# Mutating a nanobody against ribosomal protein eS24

The target was small ribosomal subunit protein eS24 from Euryarchaeota.

Target sequence: MEIEILNKKKNKLLSREEIKFKVKQNGPTPKKDEMAKKLASQFNIDNDQLVVISSLRSRKGLSETIGYAKLYDDLNVLTRIEGSKKAEATDNKTKEG

Starting nanobody, numbered sequentially along the chain: EVQLVESGGGLVQPGGSLRLSCAASGRIPDNWVLAWFRQAPGQEREFVAGIAWKENIKLYADSVRGRFTNSRDNSKNTLYLQMNSLRAEDTAVYYCAALPSSNLLNDDPEKDVKYWGQGTLVTVSS

Computed backbone of the complex, before any changes:
Amino acid sequence: MEIEILNKKKNKLLSREEIKFKVKQNGPTPKKDEMAKKLASQFNIDNDQLVVISSLRSRKGLSETIGYAKLYDDLNVLTRIEGSKKAEATDNKTKEG
Amino acid sequence: EVQLVESGGGLVQPGGSLRLSCAASGRIPDNWVLAWFRQAPGQEREFVAGIAWKENIKLYADSVRGRFTNSRDNSKNTLYLQMNSLRAEDTAVYYCAALPSSNLLNDDPEKDVKYWGQGTLVTVSS
Repeated sequence: MEIEILNKKKNKLLSREEIKFKVKQNGPTPKKDEMAKKLASQFNIDNDQLVVISSLRSRKGLSETIGYAKLYDDLNVLTRIEGSKKAEATDNKTKEG
Repeated sequence: EVQLVESGGGLVQPGGSLRLSCAASGRIPDNWVLAWFRQAPGQEREFVAGIAWKENIKLYADSVRGRFTNSRDNSKNTLYLQMNSLRAEDTAVYYCAALPSSNLLNDDPEKDVKYWGQGTLVTVSS
């Protein structure tokens, strides 16, 4: 699997980095959670739920997938912006007295 | 500690090709990038290409995409830049750099480089 970052842009209003990337591989289209984990590991993001893959779109006949990712600064910002689909972050411990 | 030594610079005609190498000594952390930057006379140093040290994740400046190819050989601790279809505006001193991958997301990543090489001159001229 080879990944090329095609574009990166800091969105200061939404406290996130927006990344367009291309994946070349000799296998099935990569899964969103696989891509999120790879990007989180590469950019030293401890909680991979901060990486949201908004789309993965394969190019017919080319073994290439175009992807879009959002890398958030913190989970509270992510939850507010992405809504209920990402509101259930289970990585954080519930504090009990 | 990481030390970076570039080689492979020289004089080449427009349309020609050149391959740069960067030998690294010491251990490069897994979530770091090796990158090429360049500086033409009278210009600020600019990002050219980057590659993650452990993952096969690459990044190119728009001005070189499609003409330059970044690669690495981890067994030799070496970064390569294959430069094809060279143009006069590619004339510059090329620097190898090492930096955490998260620093590459910054607006001015050259200011967050941790280790620089001494540079190798590439001249594209008739």

All structures and binding effects described here were predicted by computation, not measured.

## Round 1: Ala52Leu + Asn56Leu

In the binder's CDR2, Ala52 grazed target Gln42, while Asn56 lay against target Glu2 and made a backbone hydrogen bond with Ile3. With leucine at both positions, the design was predicted to bind far worse and was dropped. The model found no reliable pose, leaving the contribution of each mutation unclear.

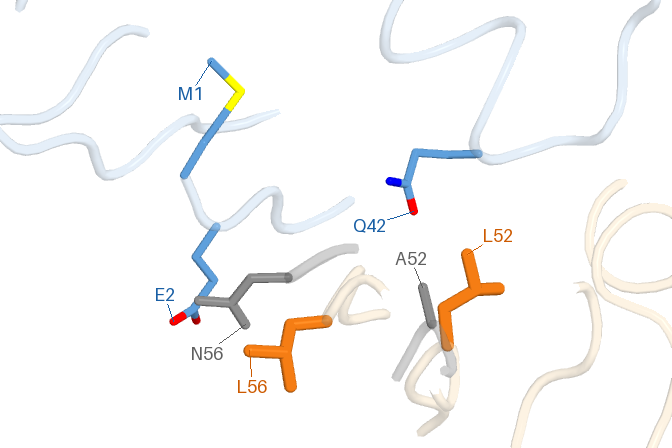
Ala52Leu + Asn56Leu near target Glu2 and Gln42, with old side chains in gray, new ones in orange and target residues in blue. Dashes in these pictures mark polar contacts in a single prediction; a bond that most other predictions lack is treated as absent in the text.

## Round 2: Leu105Ala

Leu105 in CDR3 rested on target Glu17 and Phe43. Trimming it to alanine was computed to be highly unfavorable, and the starting design stayed. The complex could not be modelled with confidence. A methyl group probably could not span the gap between the target's strand and helix.

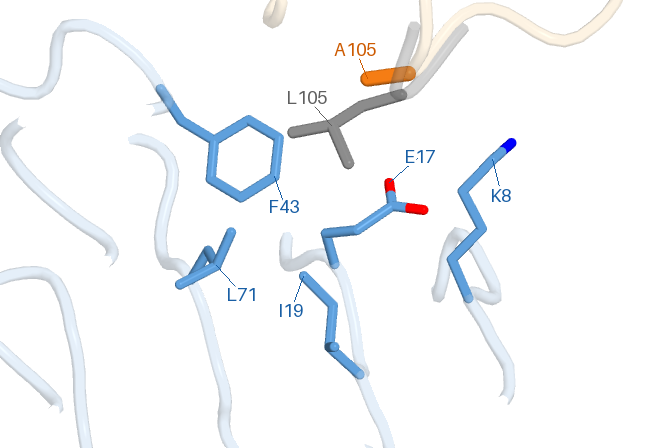
Leu105Ala laid onto the earlier design's pose, with target Glu17, Ile19 and Phe43.

## Round 3: Ser101Ala + Ser102Arg

In CDR3, Ser101 hydrogen-bonded to target Gln42 and packed against Gln42 and Phe43, while Ser102 only brushed Phe43. The pair was predicted to be very helpful, and this became the best design so far.

Ala101 kept the packing without the hydrogen bond. Arg102 formed salt bridges with target Glu17 and Asp73 and lay against Phe43 and Ile45, although binder Asp107 lost its salt bridge to target Lys12. Arginine's reach and charge plausibly suited this mixed acidic and hydrophobic patch, but neither mutation was tested alone.

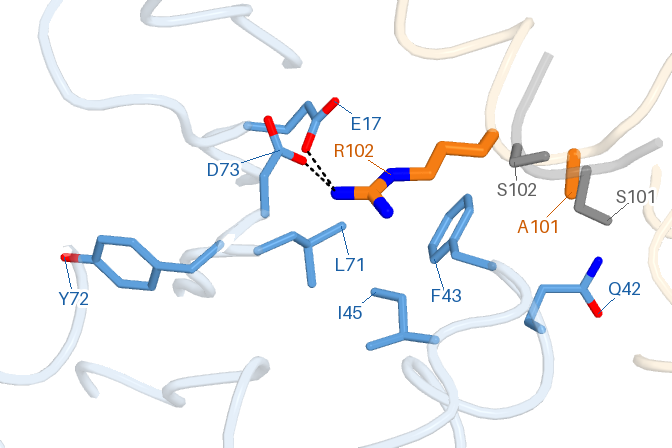
Ser101Ala + Ser102Arg with target Glu17, Gln42, Phe43, Ile45 and Asp73.

## Round 4: Leu105Val

Binder Leu105 now contacted target Lys8, Glu17, Ile19 and Phe43. The valine variant was much less likely to bind, by the model, so leucine stayed. Val105 kept three of those partners but missed Ile19. Together with the alanine result, this suggested that the site needed length as well as hydrophobicity.

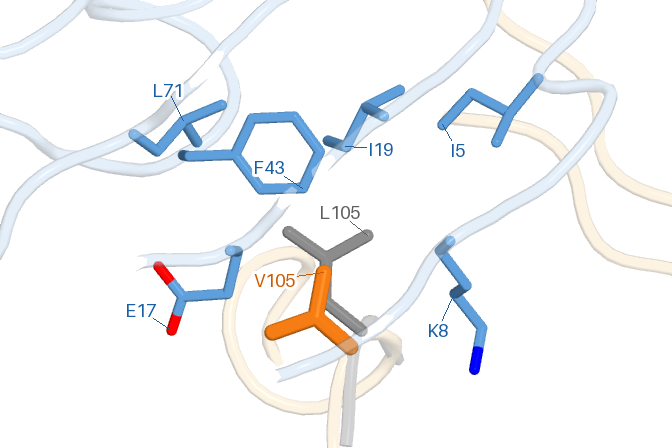
Leu105Val among target Lys8, Glu17, Ile19 and Phe43.

## Round 5: Ala101Ser + Leu104Pro

Binder Ala101 sat against target Gln42 and Phe43, and the backbone of Leu104 hydrogen-bonded to target Lys8. The combination was predicted to be very harmful and was discarded.

Ser101 bonded to the Gln42 backbone but left Phe43. Pro104 touched Phe43 and lost the Lys8 bond, and binder Arg102 lost its salt bridge to Glu17. Proline's rigid ring may have reshaped CDR3, though serine could also have contributed.

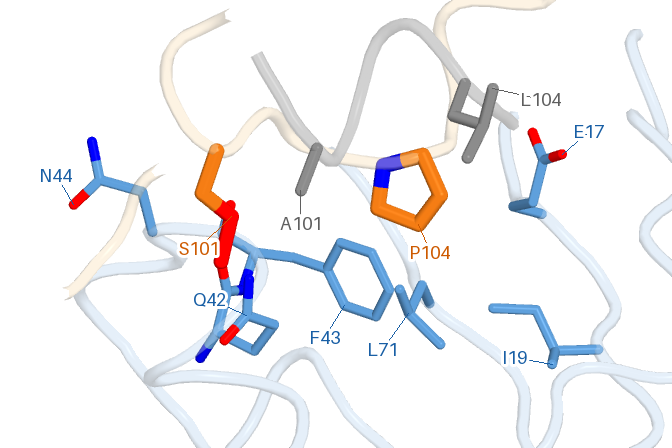
Ala101Ser + Leu104Pro near target Glu17, Gln42 and Phe43.

## Round 6: Glu55Phe

Glu55 in CDR2 formed a salt bridge with target Lys38 and leaned on Gln42. Phenylalanine here was predicted to bind better, giving a new best design so far.

The ring lay along Lys38, Ser41 and Gln42 of the target helix, and the residue's backbone bonded to Gln42. Binder Asp30 and Lys54 gained hydrogen bonds to the same helix, while Asn56 let go of target Glu2 and Ile3. Covering the nonpolar stems of lysine and glutamine was apparently worth more than an exposed charge pair.

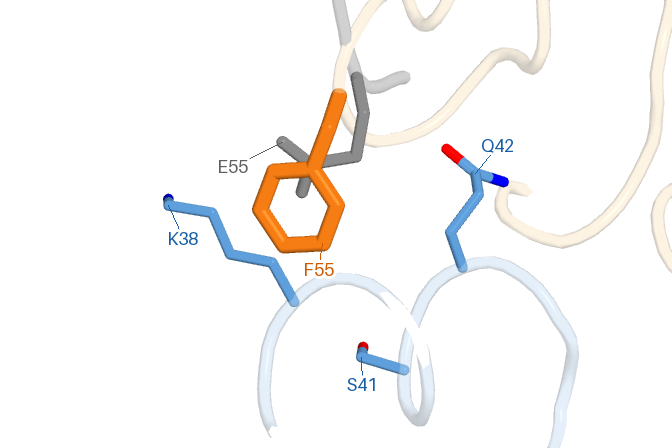
Glu55Phe beside target Lys38, Ser41 and Gln42.

## Round 7: Trp53Asp + Leu59Thr

In CDR2, Trp53 made only a glancing contact with target Gln42, and Leu59 packed against target Ile5 and Lys8. The model rated this pair strongly unfavorable, and it was not kept.

Asp53 remained marginal to the interface, and the shorter Thr59 reached Ile5 but not Lys8. Lost packing may have mattered, as may the removal of a large ring that could have supported the loop.

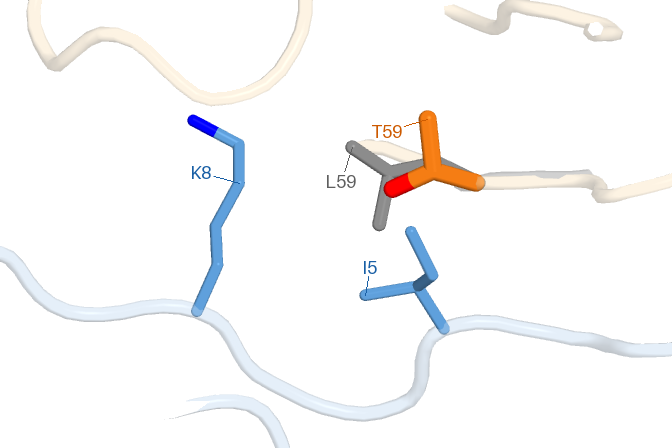
Leu59Thr with target Ile5 and Lys8.

## Round 8: Phe55Val + Asn106Pro

Binder Phe55 covered target Lys38, Ser41 and Gln42, while the backbone of Asn106 in CDR3 bonded to target Lys8. Predicted binding became far worse, so both residues stayed. No trustworthy pose emerged. Valine offers less surface than a ring and proline constrains the backbone, so either could have been responsible.

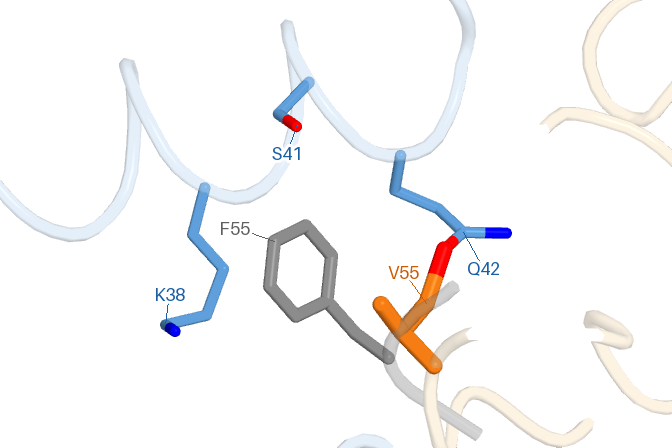
Phe55Val with target Lys38, Ser41 and Gln42.

## Round 9: Ala52Leu

Binder Ala52 by now packed against target Gln42. On its own, leucine was computed to be highly unfavorable and was rejected. Again the model could not place the binder reliably. There was probably no room for a larger side chain, which may also have explained round 1.

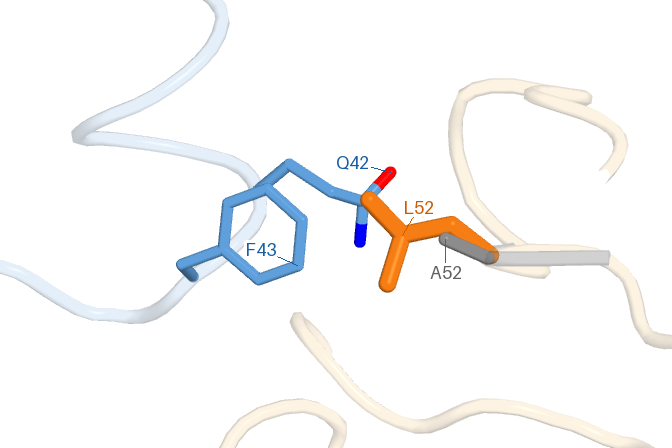
Ala52Leu laid onto the earlier design's pose, with target Gln42 and Phe43.

## Round 10: Asn31Arg + Ala101Ile

Asn31 in CDR1 touched and hydrogen-bonded to target Asn44, and binder Ala101 contacted target Phe43. This variant was far less likely to bind, by the model, and was set aside.

Arg31 still touched Asn44 but made no hydrogen bond, and Ile101 stayed on Phe43. Binder Asp30, Ala52 and Lys54 lost contacts with the target helix. Added bulk at either site may have nudged the loops away.

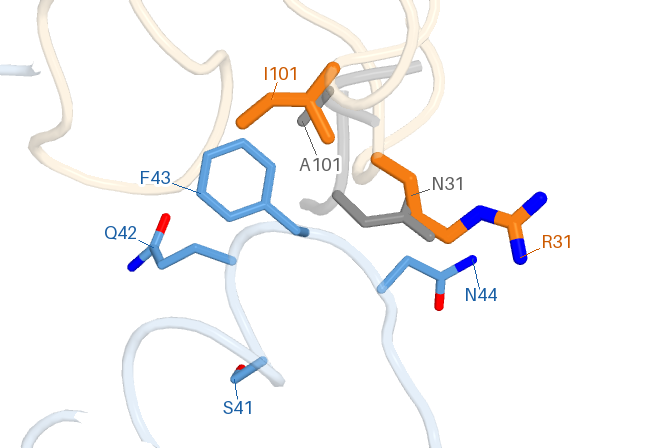
Asn31Arg + Ala101Ile by target Gln42, Phe43 and Asn44.

## Round 11: Phe55Asp + Leu104Met

Binder Phe55 lay along the target helix from Lys38 to Gln42, and Leu104 bonded to target Lys8 through its backbone. The two mutations were predicted to be harmful and were not adopted.

Met104 preserved the backbone bond. Asp55 restored a salt bridge with Lys38, but the ring's packing disappeared, along with the helix hydrogen bonds of binder Asp30 and Lys54. This resembled round 6 in reverse, although methionine's effect was not isolated.

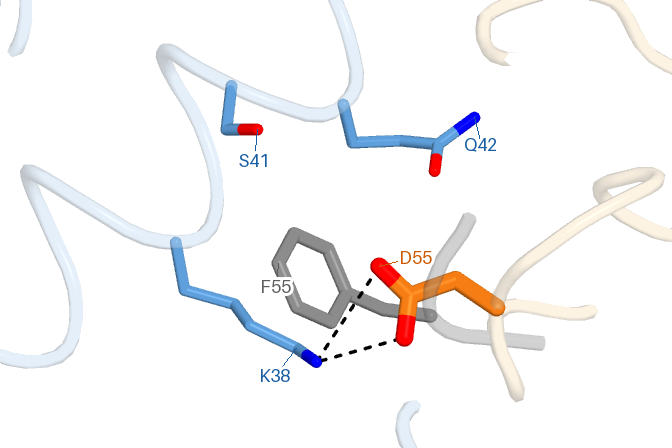
Phe55Asp next to target Lys38, Ser41 and Gln42.

## Round 12: Lys54His

Lys54 in CDR2 hydrogen-bonded to target Ser41 and, through its backbone, to Gln42. The histidine variant was predicted to bind worse, so lysine remained.

His54 made no lasting contact, and binder Asp30 and Phe55 lost their backbone bonds to Gln42. The shorter, stiffer side chain probably could not reach Ser41, loosening the neighboring network.

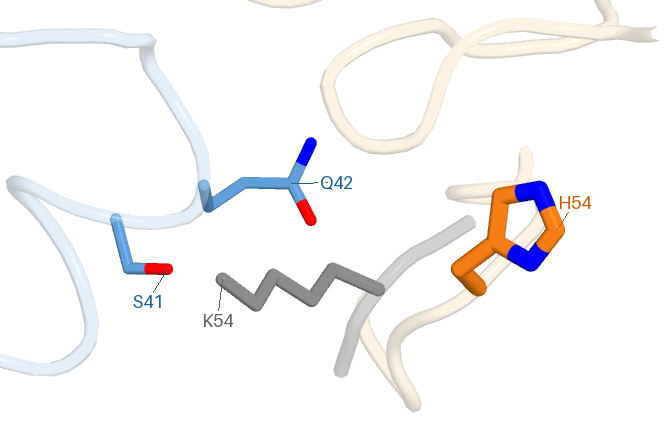
Lys54His near target Ser41 and Gln42.

## Round 13: Val33Ala + Lys58Leu

Val33 in CDR1 had no persistent contact with the target, while Lys58 in CDR2 paired its backbone with target Ile3 and Ile5. The combination was computed to be favorable and became the best design so far.

Leu58 kept the strand pairing and added packing against target Glu2 and Glu4, presumably on their nonpolar stems. Binder Ile57 also reached target Phe43, while a few other contacts faded. Ala33 still made no steady contact, but an indirect contribution could not be excluded.

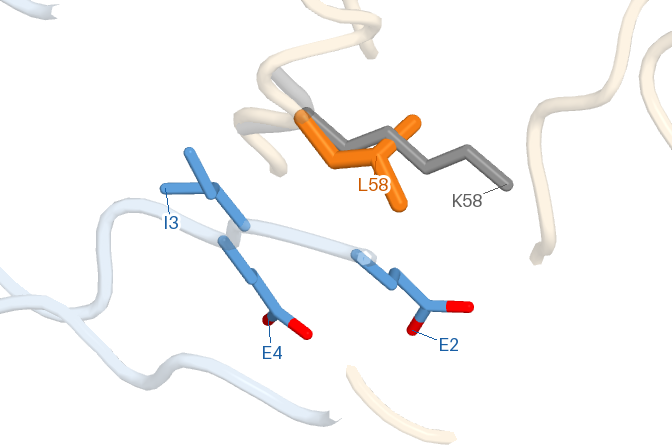
Lys58Leu alongside target Glu2, Ile3 and Glu4.

## Round 14: Asn31Met + Leu105Arg

Binder Asn31 now only skimmed target Gln42 and Asn44, whereas Leu105 packed against target Glu17, Ile19 and Phe43. The model made this variant less likely to bind, and it was dropped.

Met31 packed on Gln42 and Asn44. Arg105 formed a salt bridge with Glu17, bonded to Lys8 through its backbone and touched Phe43 and Leu71, but missed Ile19. Binder Ala101 lost Phe43, and Asn106 lost Lys8. A charged group may have fitted this partly hydrophobic site poorly, though Met31 could have played a part.

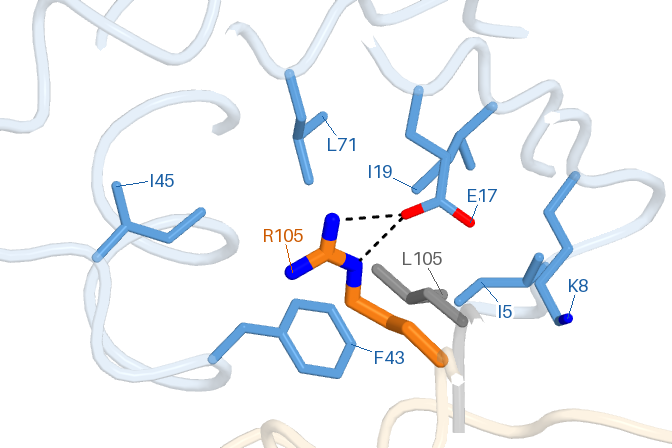
Leu105Arg among target Lys8, Glu17, Ile19, Phe43 and Leu71.

## Round 15: Phe55Lys + Arg102Lys

Binder Phe55 rested on target Lys38 and Gln42, and Arg102 at this stage contacted only target Phe43. The two lysines were predicted to be very harmful, and neither was kept.

Lys102 still touched Phe43. Lys55 contacted Gln42 and bonded to the Ser41 backbone but left Lys38, perhaps through charge repulsion. Binder Asp30 and Lys54 again lost their helix hydrogen bonds. The separate cost of replacing arginine remained unknown.

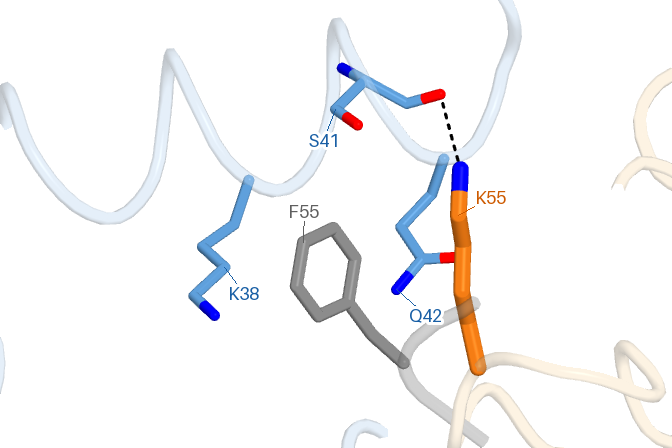
Phe55Lys with target Lys38, Ser41 and Gln42.

## Round 16: Asn31Leu + Phe55Tyr

Binder Asn31 lightly touched target Gln42 and Asn44, while Phe55 packed on target Lys38 and Gln42 and made a backbone bond to Gln42. The pair was predicted to be harmless but no improvement, so the best design so far stood.

Leu31 packed against Asn44, and Tyr55 reproduced the contacts of phenylalanine. The ring seemed to be what counted, with the hydroxyl finding no evident partner.

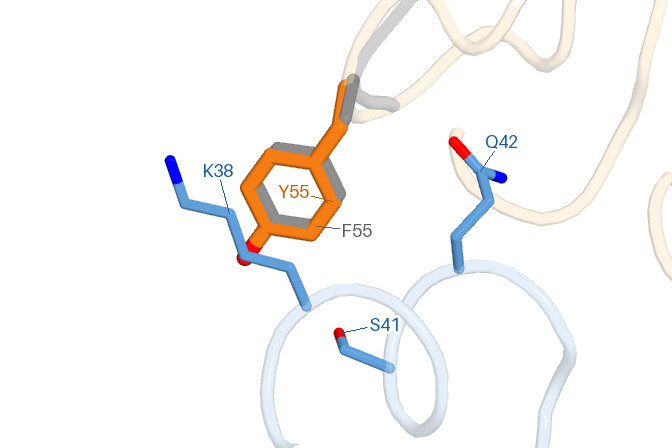
Phe55Tyr against target Lys38, Ser41 and Gln42.

## Round 17: Leu104Lys

Binder Leu104 now scarcely reached target Lys8. With lysine in its place, the design was predicted to bind far worse, and leucine was retained.

Lys104 only brushed target Glu17 and Asp73, forming no salt bridge, and binder Asn106 lost its backbone bond to Lys8. These small shifts did not fully explain so large an effect.

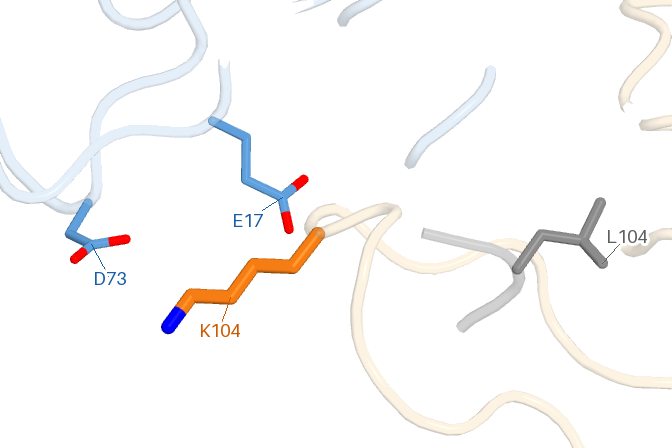
Leu104Lys with target Glu17 and Asp73, the old binder laid onto the new pose.

## Round 18: Ala101Tyr

Binder Ala101 packed against target Gln42 and Phe43. Tyrosine was computed to be strongly unfavorable and was not carried forward.

Tyr101 touched the same residues, but binder Asp30 and Lys54 lost their hydrogen bonds to the helix, and new contacts elsewhere evidently did not compensate. As with isoleucine in round 10, extra bulk may have displaced the neighboring loops.

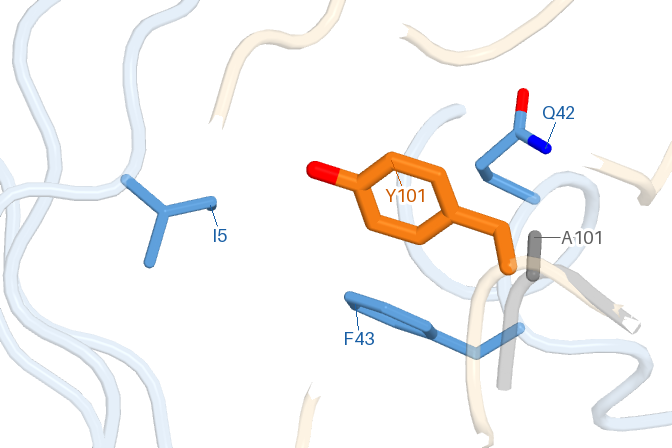
Ala101Tyr near target Ile5, Gln42 and Phe43.

## The final design

The best design overall came from round 13 and carried Val33Ala + Glu55Phe + Lys58Leu + Ser101Ala + Ser102Arg. It was predicted to bind far better than the starting nanobody, with a confidently modelled interface.

Final sequence: EVQLVESGGGLVQPGGSLRLSCAASGRIPDNWALAWFRQAPGQEREFVAGIAWKFNILLYADSVRGRFTNSRDNSKNTLYLQMNSLRAEDTAVYYCAALPARNLLNDDPEKDVKYWGQGTLVTVSS

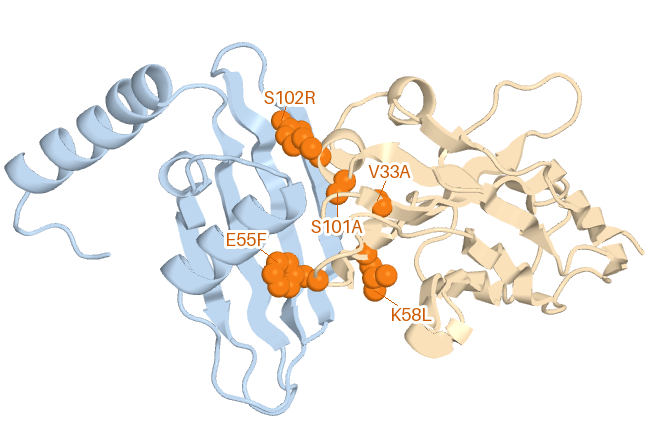
The final complex, with the target in pale blue, the binder in pale orange and side chains that differ from the start as orange spheres.

## What this target wants from a binder

The predictions favored a binder that gripped both the target's first strand and its helix around Gln42 and Phe43. On the strand, binder position 58 paired its backbone with Ile3 and Ile5, with leucine suiting the surface of Glu2 and Glu4. Binder Ile57 and Leu59 added hydrophobic packing, and framework Tyr60 and Arg65 engaged target Glu4.

On the helix, the model preferred an aromatic ring at binder position 55, lysine at 54 for hydrogen bonding, and small alanines at 52 and 101. In CDR3 it favored leucine at 105, reaching target Ile19 and Phe43, and leucine at 104. Arginine at 102 belonged to the favored designs, though its salt bridges did not persist into the final model.

The predictions argued against bulk at 52 or 101, shorter side chains at 105, histidine at 54 and lysine at 104. Less certainly, since they came in pairs, they disfavored charge at 55 or 105 and proline at 104 or 106. Even beside charged target residues, close packing tended to fare better in the model than an added salt bridge.